Student: The binder covers a strand face of NEDD8, a ubiquitin-like protein, along with the neighboring loops. The target's sequence is MLIKVRTLTGKEIELDIESDYKVSQIKEKVEEKEGIPPVQQRLIYGGKQMVDDKTASEYQLEGGATLHLVLALRGGC

The starting minibinder is SQMRRLERALRRFMPRVTGKPPPMEMRMRKGERMVTVVVMAVRPGGRIIFAVWLASEDGEEWRQILHASAKTNAEAIRLILRRVRRVLQ

Predicted complex (target, then binder):
């Protein structure tokens, strides 16, 4: 399924993912395109920060979903 | 006051906004609860594009309260302070 990750400038990063992908794997795809380490990424969907060990299906992601990328200062706080 | 503390932090943050800004984060009081104000900014082509998020104390719930642009650091700071003051009221 194709989803989008929206950055601060409004740029949308298109990702092709499977429903069984973990959020950590989505962050790795973002790193491939933007060069931002996963530990510096927060992904927000539906007003919730997505948890690395949960899957796309657990968040009910569907094609056309838009996630928000919010950077973290150091990767864990 | 916490709004004065936020203004000082923004005045230190905005001049450092370059190509890869780390966000500014500040815990603030909303009534009897604590929230985190997170400010992200970038400066492509001379204008400042910025967003402000509120995060719950545990970091699980996020709400974008401002997404805007400004020509100057002073304008960006004024917009952020006005919005945060209203939201934390």
């Amino acid at each position: 399924m194709l989803i989008k990750v929206r950055t601060l400038t409004g740029k949308e990063i298109e990702l092709d993912i499977e429903s069984d992908y973990k959020v950590s794997q989505i962050k790795e795809k973002v790193e491939e395109k933007e060069g931002i380490p996963p530990v510096q990424q927060r992904l927000i969907y539906g007003g919730k920060q997505m948890v690395d060990d949960k899957t796309a299906s657990e968040y009910q992601l569907e094609g056309g979903a838009t996630l928000h990328l919010v950077l973290a200062l150091r990767g864990g706080c | 006051s916490q709004m004065r503390r936020l203004e000082r932090a923004l005045r230190r943050f905005m001049p450092r906004v370059t190509g890869k800004p780390p966000p500014m984060e500040m815990r603030m009081r909303k009534g009897e609860r604590m929230v985190t104000v997170v400010v992200m900014a970038v400066r492509p082509g001379g204008r400042i594009i910025f967003a402000v998020w509120l995060a719950s104390e545990d970091g699980e719930e996020w709400r974008q309260i401002l997404h805007a642009s400004a020509k100057t650091n002073a304008e960006a700071i004024r917009l952020i302070l006005r919005r945060v003051r209203r939201v934390l009221q």

What is that surface like?

Tutor: The target's Leu8, Ile44, Val70, Leu71 and Leu73 form a hydrophobic stretch, bordered by Arg42, Lys48, Gln49 and His68. All structures and binding changes here are computed, not measured. Swaps are made in the binder's best design so far, the template.

Student: Binder Pro21, in a loop, grazes target Leu71, and Met40, on strand 2, packs against target Leu8 and Val70. Assess whether P21H/M40N damages binding.

Tutor: It doesn't; predicted binding improves, and this becomes the template. His21 makes no steady contact, while Asn40 touches the target's Leu8 and Leu71 and hydrogen-bonds to the Leu71 backbone. That bond may explain the gain, though both swaps came together.

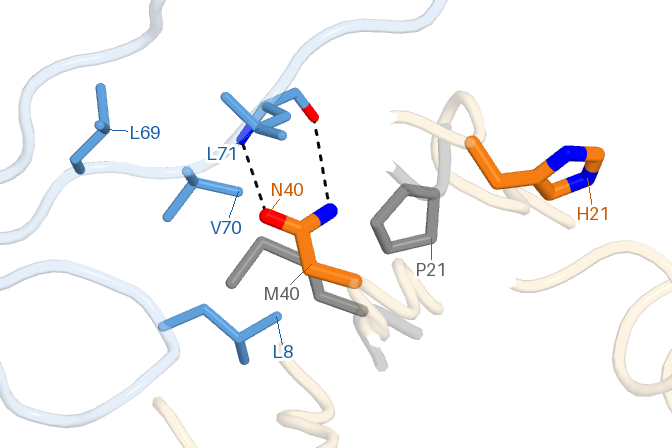
P21H/M40N near target Leu8, Val70 and Leu71, with old side chains gray, new ones orange and target residues blue. Here and below, any dashes link polar atoms that lie close in one sampled model; the description keeps to bonds found in a majority of the models.

Student: Binder Pro44 has no steady contact, while Trp62, on strand 4, lies against the target's Arg42, Ile44, Gln49 and Val70. True or false: P44E/W62A binds less well than the template.

Tutor: True, far less well in the prediction. Glu44 only brushes target Thr9. Ala62 keeps a backbone bond to target Gly47 but loses Arg42 and Val70, and binder Glu61 loses its salt bridge. Removing the broad ring probably leaves the patch poorly covered.

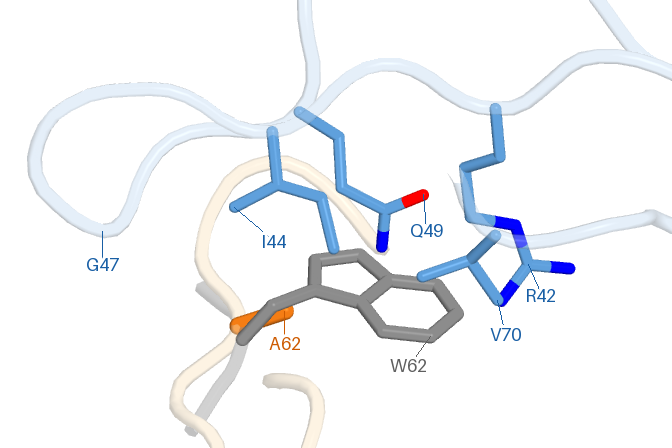
W62A with target Arg42, Ile44, Gly47, Gln49 and Val70.

Student: The binder's loop residue Gly59 has a backbone bond to target Gln49. G59H/W62Y, again replacing that tryptophan: good idea or bad?

Tutor: Neither, really. Modelled binding holds steady, so the template stays. His59 keeps the bond, and Tyr62 covers the same target residues, adding a hydrogen bond to Arg42. Another large aromatic ring seems to serve.

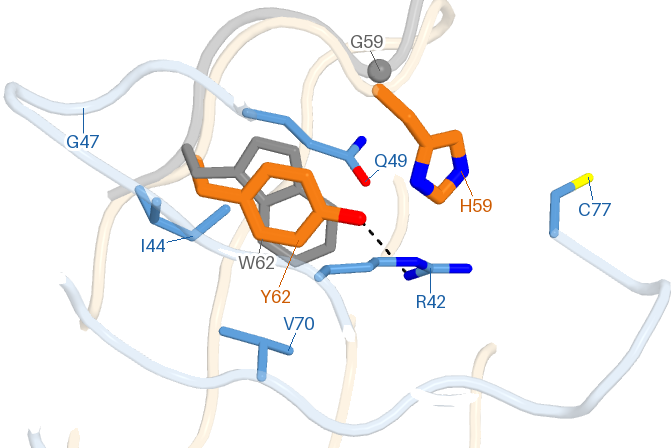
G59H/W62Y with target Arg42, Ile44, Gln49 and Val70.

Student: Binder Pro22, on strand 1, rests on target Leu73, and Glu61, in a loop, forms a salt bridge with target Lys48. Judge P22A/E61D: does binding drop?

Tutor: No, it is predicted to climb, and both swaps join the template. Ala22 gives up its contact, Asp61 keeps the bridge, and binder His21 now reaches target Leu8. The shorter acid may hold the bridge more firmly, but neither swap is isolated.

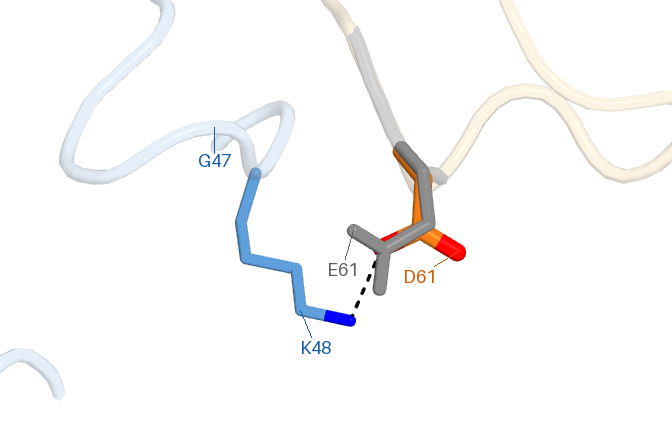
E61D beside target Gly47 and Lys48.

Student: Binder Asn40 bonds to the target's Leu71 backbone, and Trp53, on strand 3, packs against target His68 and Val70. Tell me if N40F/W53I compromises binding.

Tutor: Yes, severely, by the prediction. The binder finds no reliable placement, so new contacts can't be read. Phenylalanine lacks a hydrogen-bonding side chain and isoleucine lacks a broad ring; either could matter.

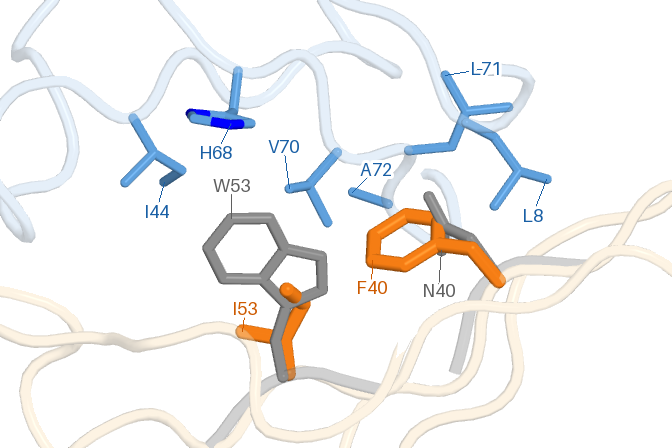
N40F/W53I laid onto the earlier design's pose, near target Leu8, His68, Val70 and Leu71.

Student: Binder Ala41, on strand 2, grazes target Leu8, and Trp53 still spans target His68 and Val70. Does A41F/W53F weaken or strengthen the grip?

Tutor: It weakens the computed grip greatly. Phe53 reaches only Val70, and Phe41 still just skims Leu8. The smaller ring may fall short, though bulk at 41 could also hurt.

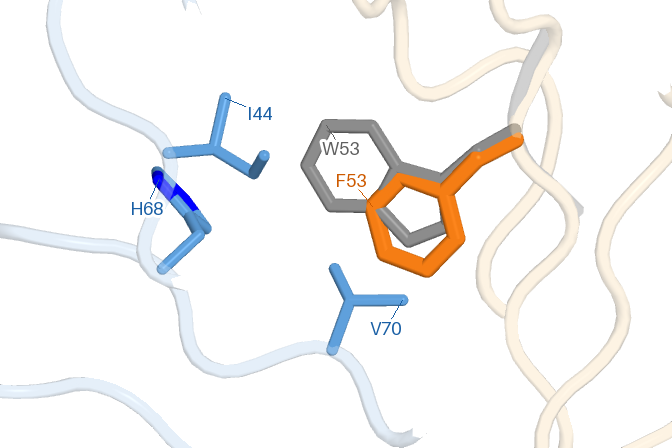
W53F with target Ile44, His68 and Val70.

Student: Binder Pro23, on strand 1, lies along target Leu71, Ala72 and Leu73. His67, on strand 4, bonds to the target's Leu8 backbone. Assess whether P23V/H67R damages binding.

Tutor: It doesn't; predicted binding is stable, and the template stands. Val23 keeps those contacts, and Arg67 bonds to the target backbone at Leu8 and Thr9. Each apparently fills its predecessor's role.

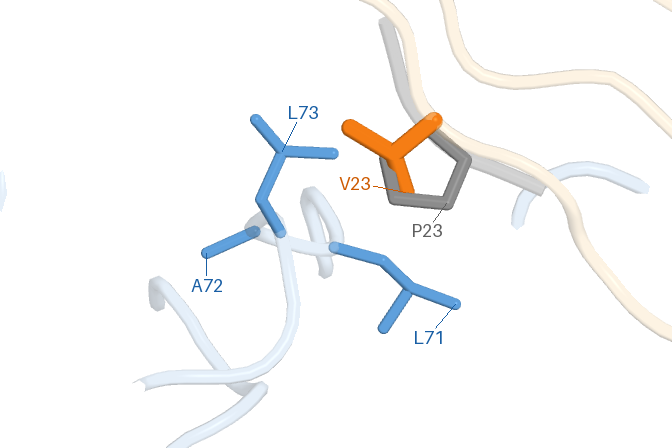
P23V along target Leu71, Ala72 and Leu73.

Student: Binder Pro23 and Asn40 both touch target Leu71. True or false: P23I/N40A falls short of the template.

Tutor: True, it is expected to bind less well. Ile23 loses target Ala72, and Ala40 keeps only target Leu8. The missing hydrogen bond to Leu71 is a plausible cause, though not the only one.

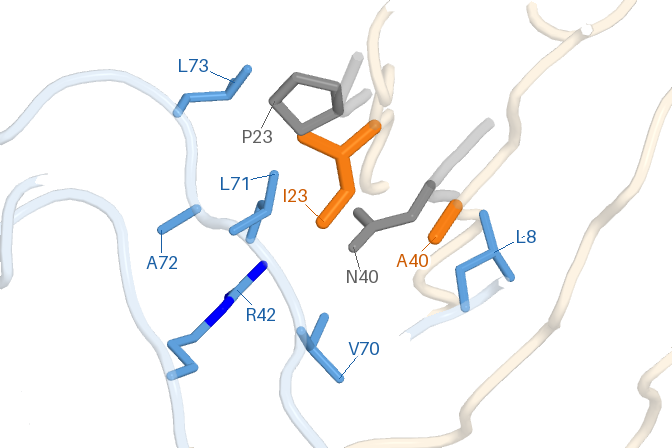
P23I/N40A near target Leu8, Leu71, Ala72 and Leu73.

Student: Binder Gln64, on strand 4, has no steady contact. Q64M: good idea or bad?

Tutor: Neither; modelled binding holds, and the template keeps glutamine. Met64 only brushes target His68, probably too lightly to matter.

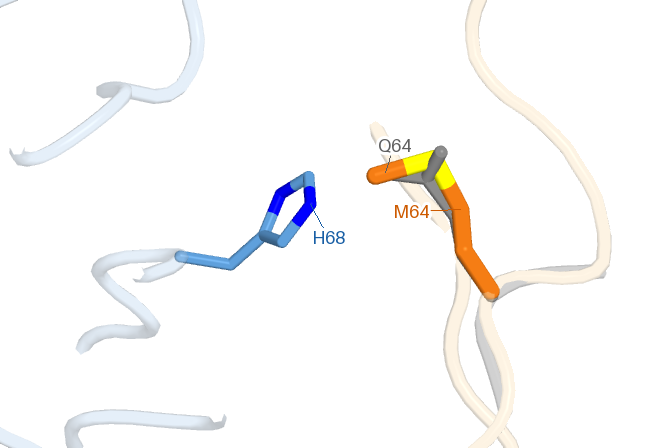
Q64M beside target His68.

Student: Binder His21 and Asn40 each pack against target Leu8 and Leu71. Judge H21L/N40E: does binding drop?

Tutor: No, it holds steady in the prediction, leaving the template as is. Leu21 keeps both contacts, while binder Ile49 loses target Thr9. Glu40 shifts onto target Val70 but retains the Leu71 backbone bond, which suggests that bond matters more than the exact packing.

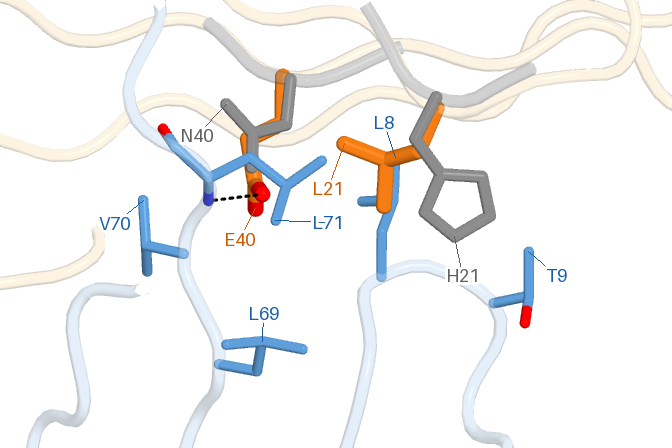
H21L/N40E near target Leu8, Thr9, Val70 and Leu71.

Student: Binder Ile49, on strand 3, touches target Leu8 and Thr9, and Asp61 pairs with target Lys48. Tell me if I49L/D61W compromises binding.

Tutor: Yes, predicted binding suffers. Leu49 keeps only Thr9, and Trp61 merely grazes target Gly47. Losing the charge pair or the hydrophobic contact could each be costly.

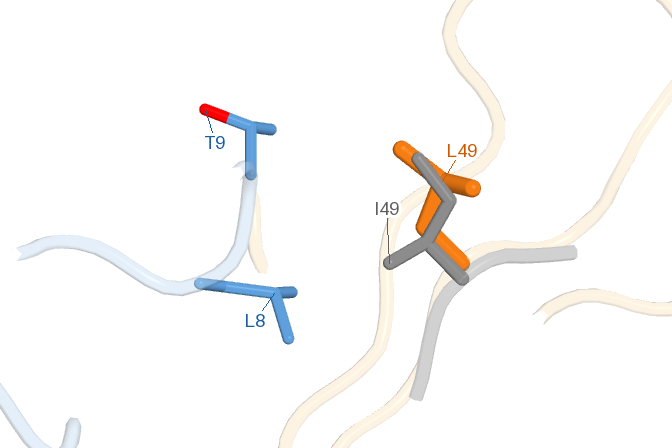
I49L beside target Leu8 and Thr9.

Student: Binder Ala41 sits at the edge of target Leu8. Does A41E weaken or strengthen the grip?

Tutor: It weakens the modelled grip. Glu41 barely meets Leu8, and binder His21 slips off that leucine. A larger, charged side chain may disturb local packing, but the contacts don't settle it.

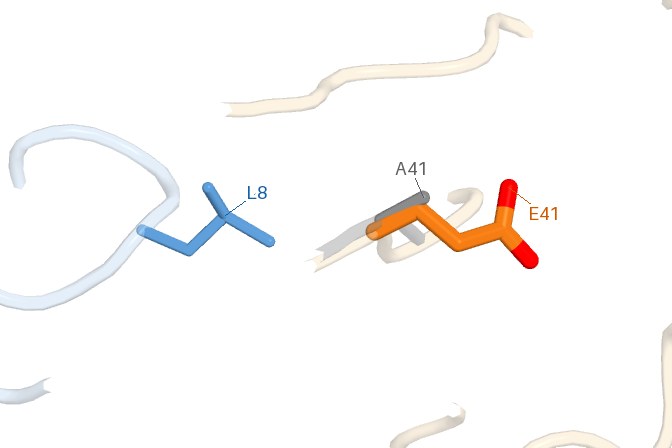
A41E near target Leu8.

Student: Binder Val42, on strand 2, packs against target Leu8. Assess whether V42T damages binding.

Tutor: It doesn't; computed binding is stable, and valine stays. Thr42 keeps the contact, probably because it has a similar branched shape.

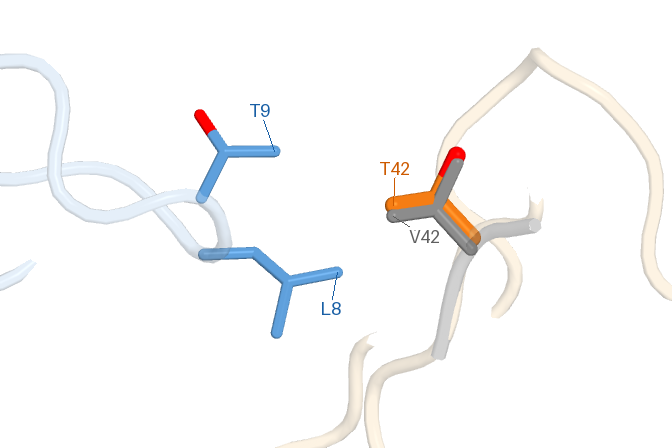
V42T beside target Leu8 and Thr9.

Student: Binder Ala51, on strand 3, skims target Leu8, and Gly59 bonds to target Gln49. True or false: A51L/G59K binds less well than the template.

Tutor: True, as predicted. Leu51 gains packing against Leu8, but Lys59 loses the bond and sits near the target's positive Arg42. Repulsion may outweigh the packing, since histidine was tolerated at 59.

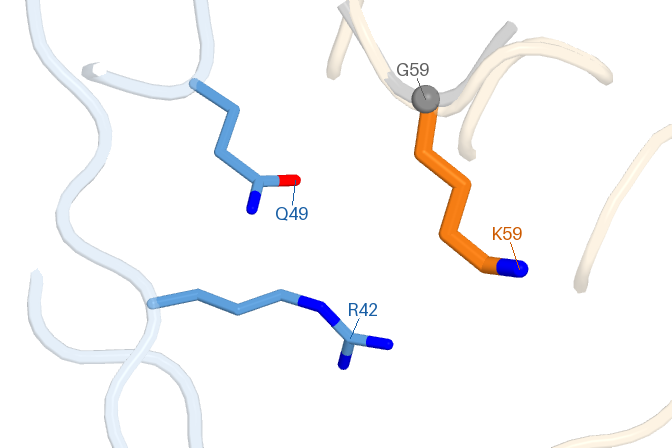
G59K near target Arg42 and Gln49.

Student: Binder Glu60, in a loop, bonds backbone to backbone with target Gln49, and His67 bonds to target Leu8. E60D/H67T: good idea or bad?

Tutor: Bad idea; predicted binding drops. Asp60 keeps its bond and adds a salt bridge to target Lys48, but Thr67 makes no steady contact. Binder Ile49 and Gly59 also lose contacts. Threonine is probably too short to reach where histidine and arginine do.

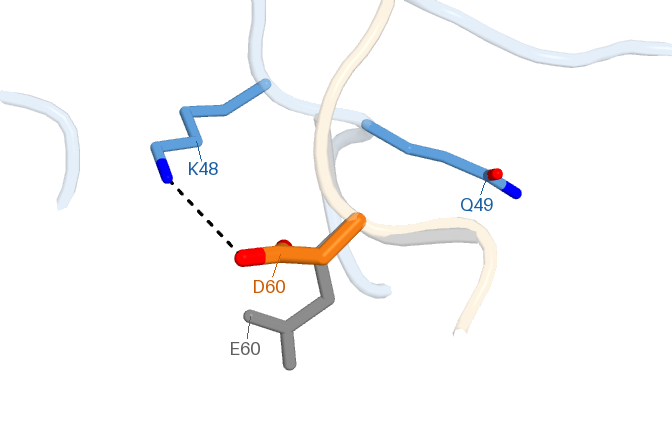
E60D beside target Lys48 and Gln49.

Student: Binder His21 rests on target Leu8 and Leu71. Judge H21P: does binding drop?

Tutor: No, it climbs in the model, and this becomes the template. Pro21 touches only Leu71, so the contacts don't explain the gain; proline may stiffen the loop. This restores the starting residue, hinting that Asn40 drove the first improvement.

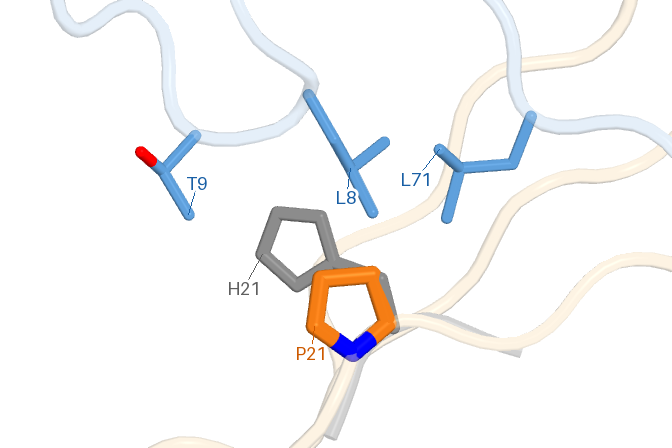
H21P near target Leu8, Thr9 and Leu71.

Student: Which design is best overall?

Tutor: That one, carrying P22A/M40N/E61D. It has a confidently modelled interface and is predicted to bind far better than the start: SQMRRLERALRRFMPRVTGKPAPMEMRMRKGERMVTVVVNAVRPGGRIIFAVWLASEDGEDWRQILHASAKTNAEAIRLILRRVRRVLQ

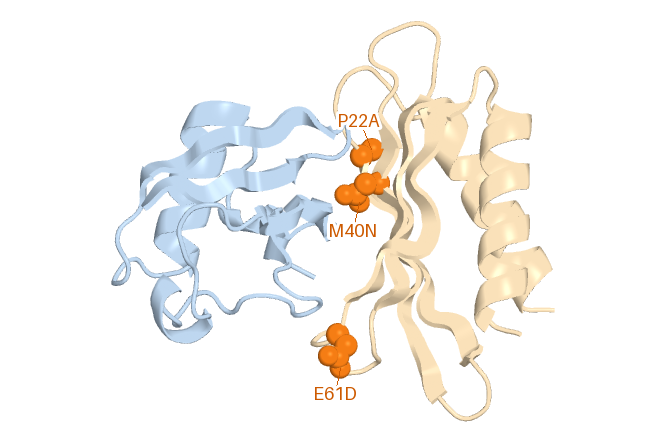
The final complex, with the target pale blue, the binder pale orange and side chains differing from the start as orange spheres.

Student: So what does this target want from a binder?

Tutor: The predictions favor large aromatics over its hydrophobic face: tryptophan at binder position 53, and tryptophan or tyrosine at 62. They favor hydrogen bonds to the target's backbone, from asparagine or glutamate at 40 to Leu71, and from histidine or arginine at 67 to Leu8. An acid at 61 suits target Lys48. Compact side chains complete the packing: proline at 21, proline or valine at 23, valine or threonine at 42, and isoleucine at 49.

They disfavor glutamate at 41. With less certainty, because those swaps came in pairs, they also argue against shrinking 53, 62 or 67, losing the bond at 40 or the charge at 61, and placing lysine near the target's Arg42.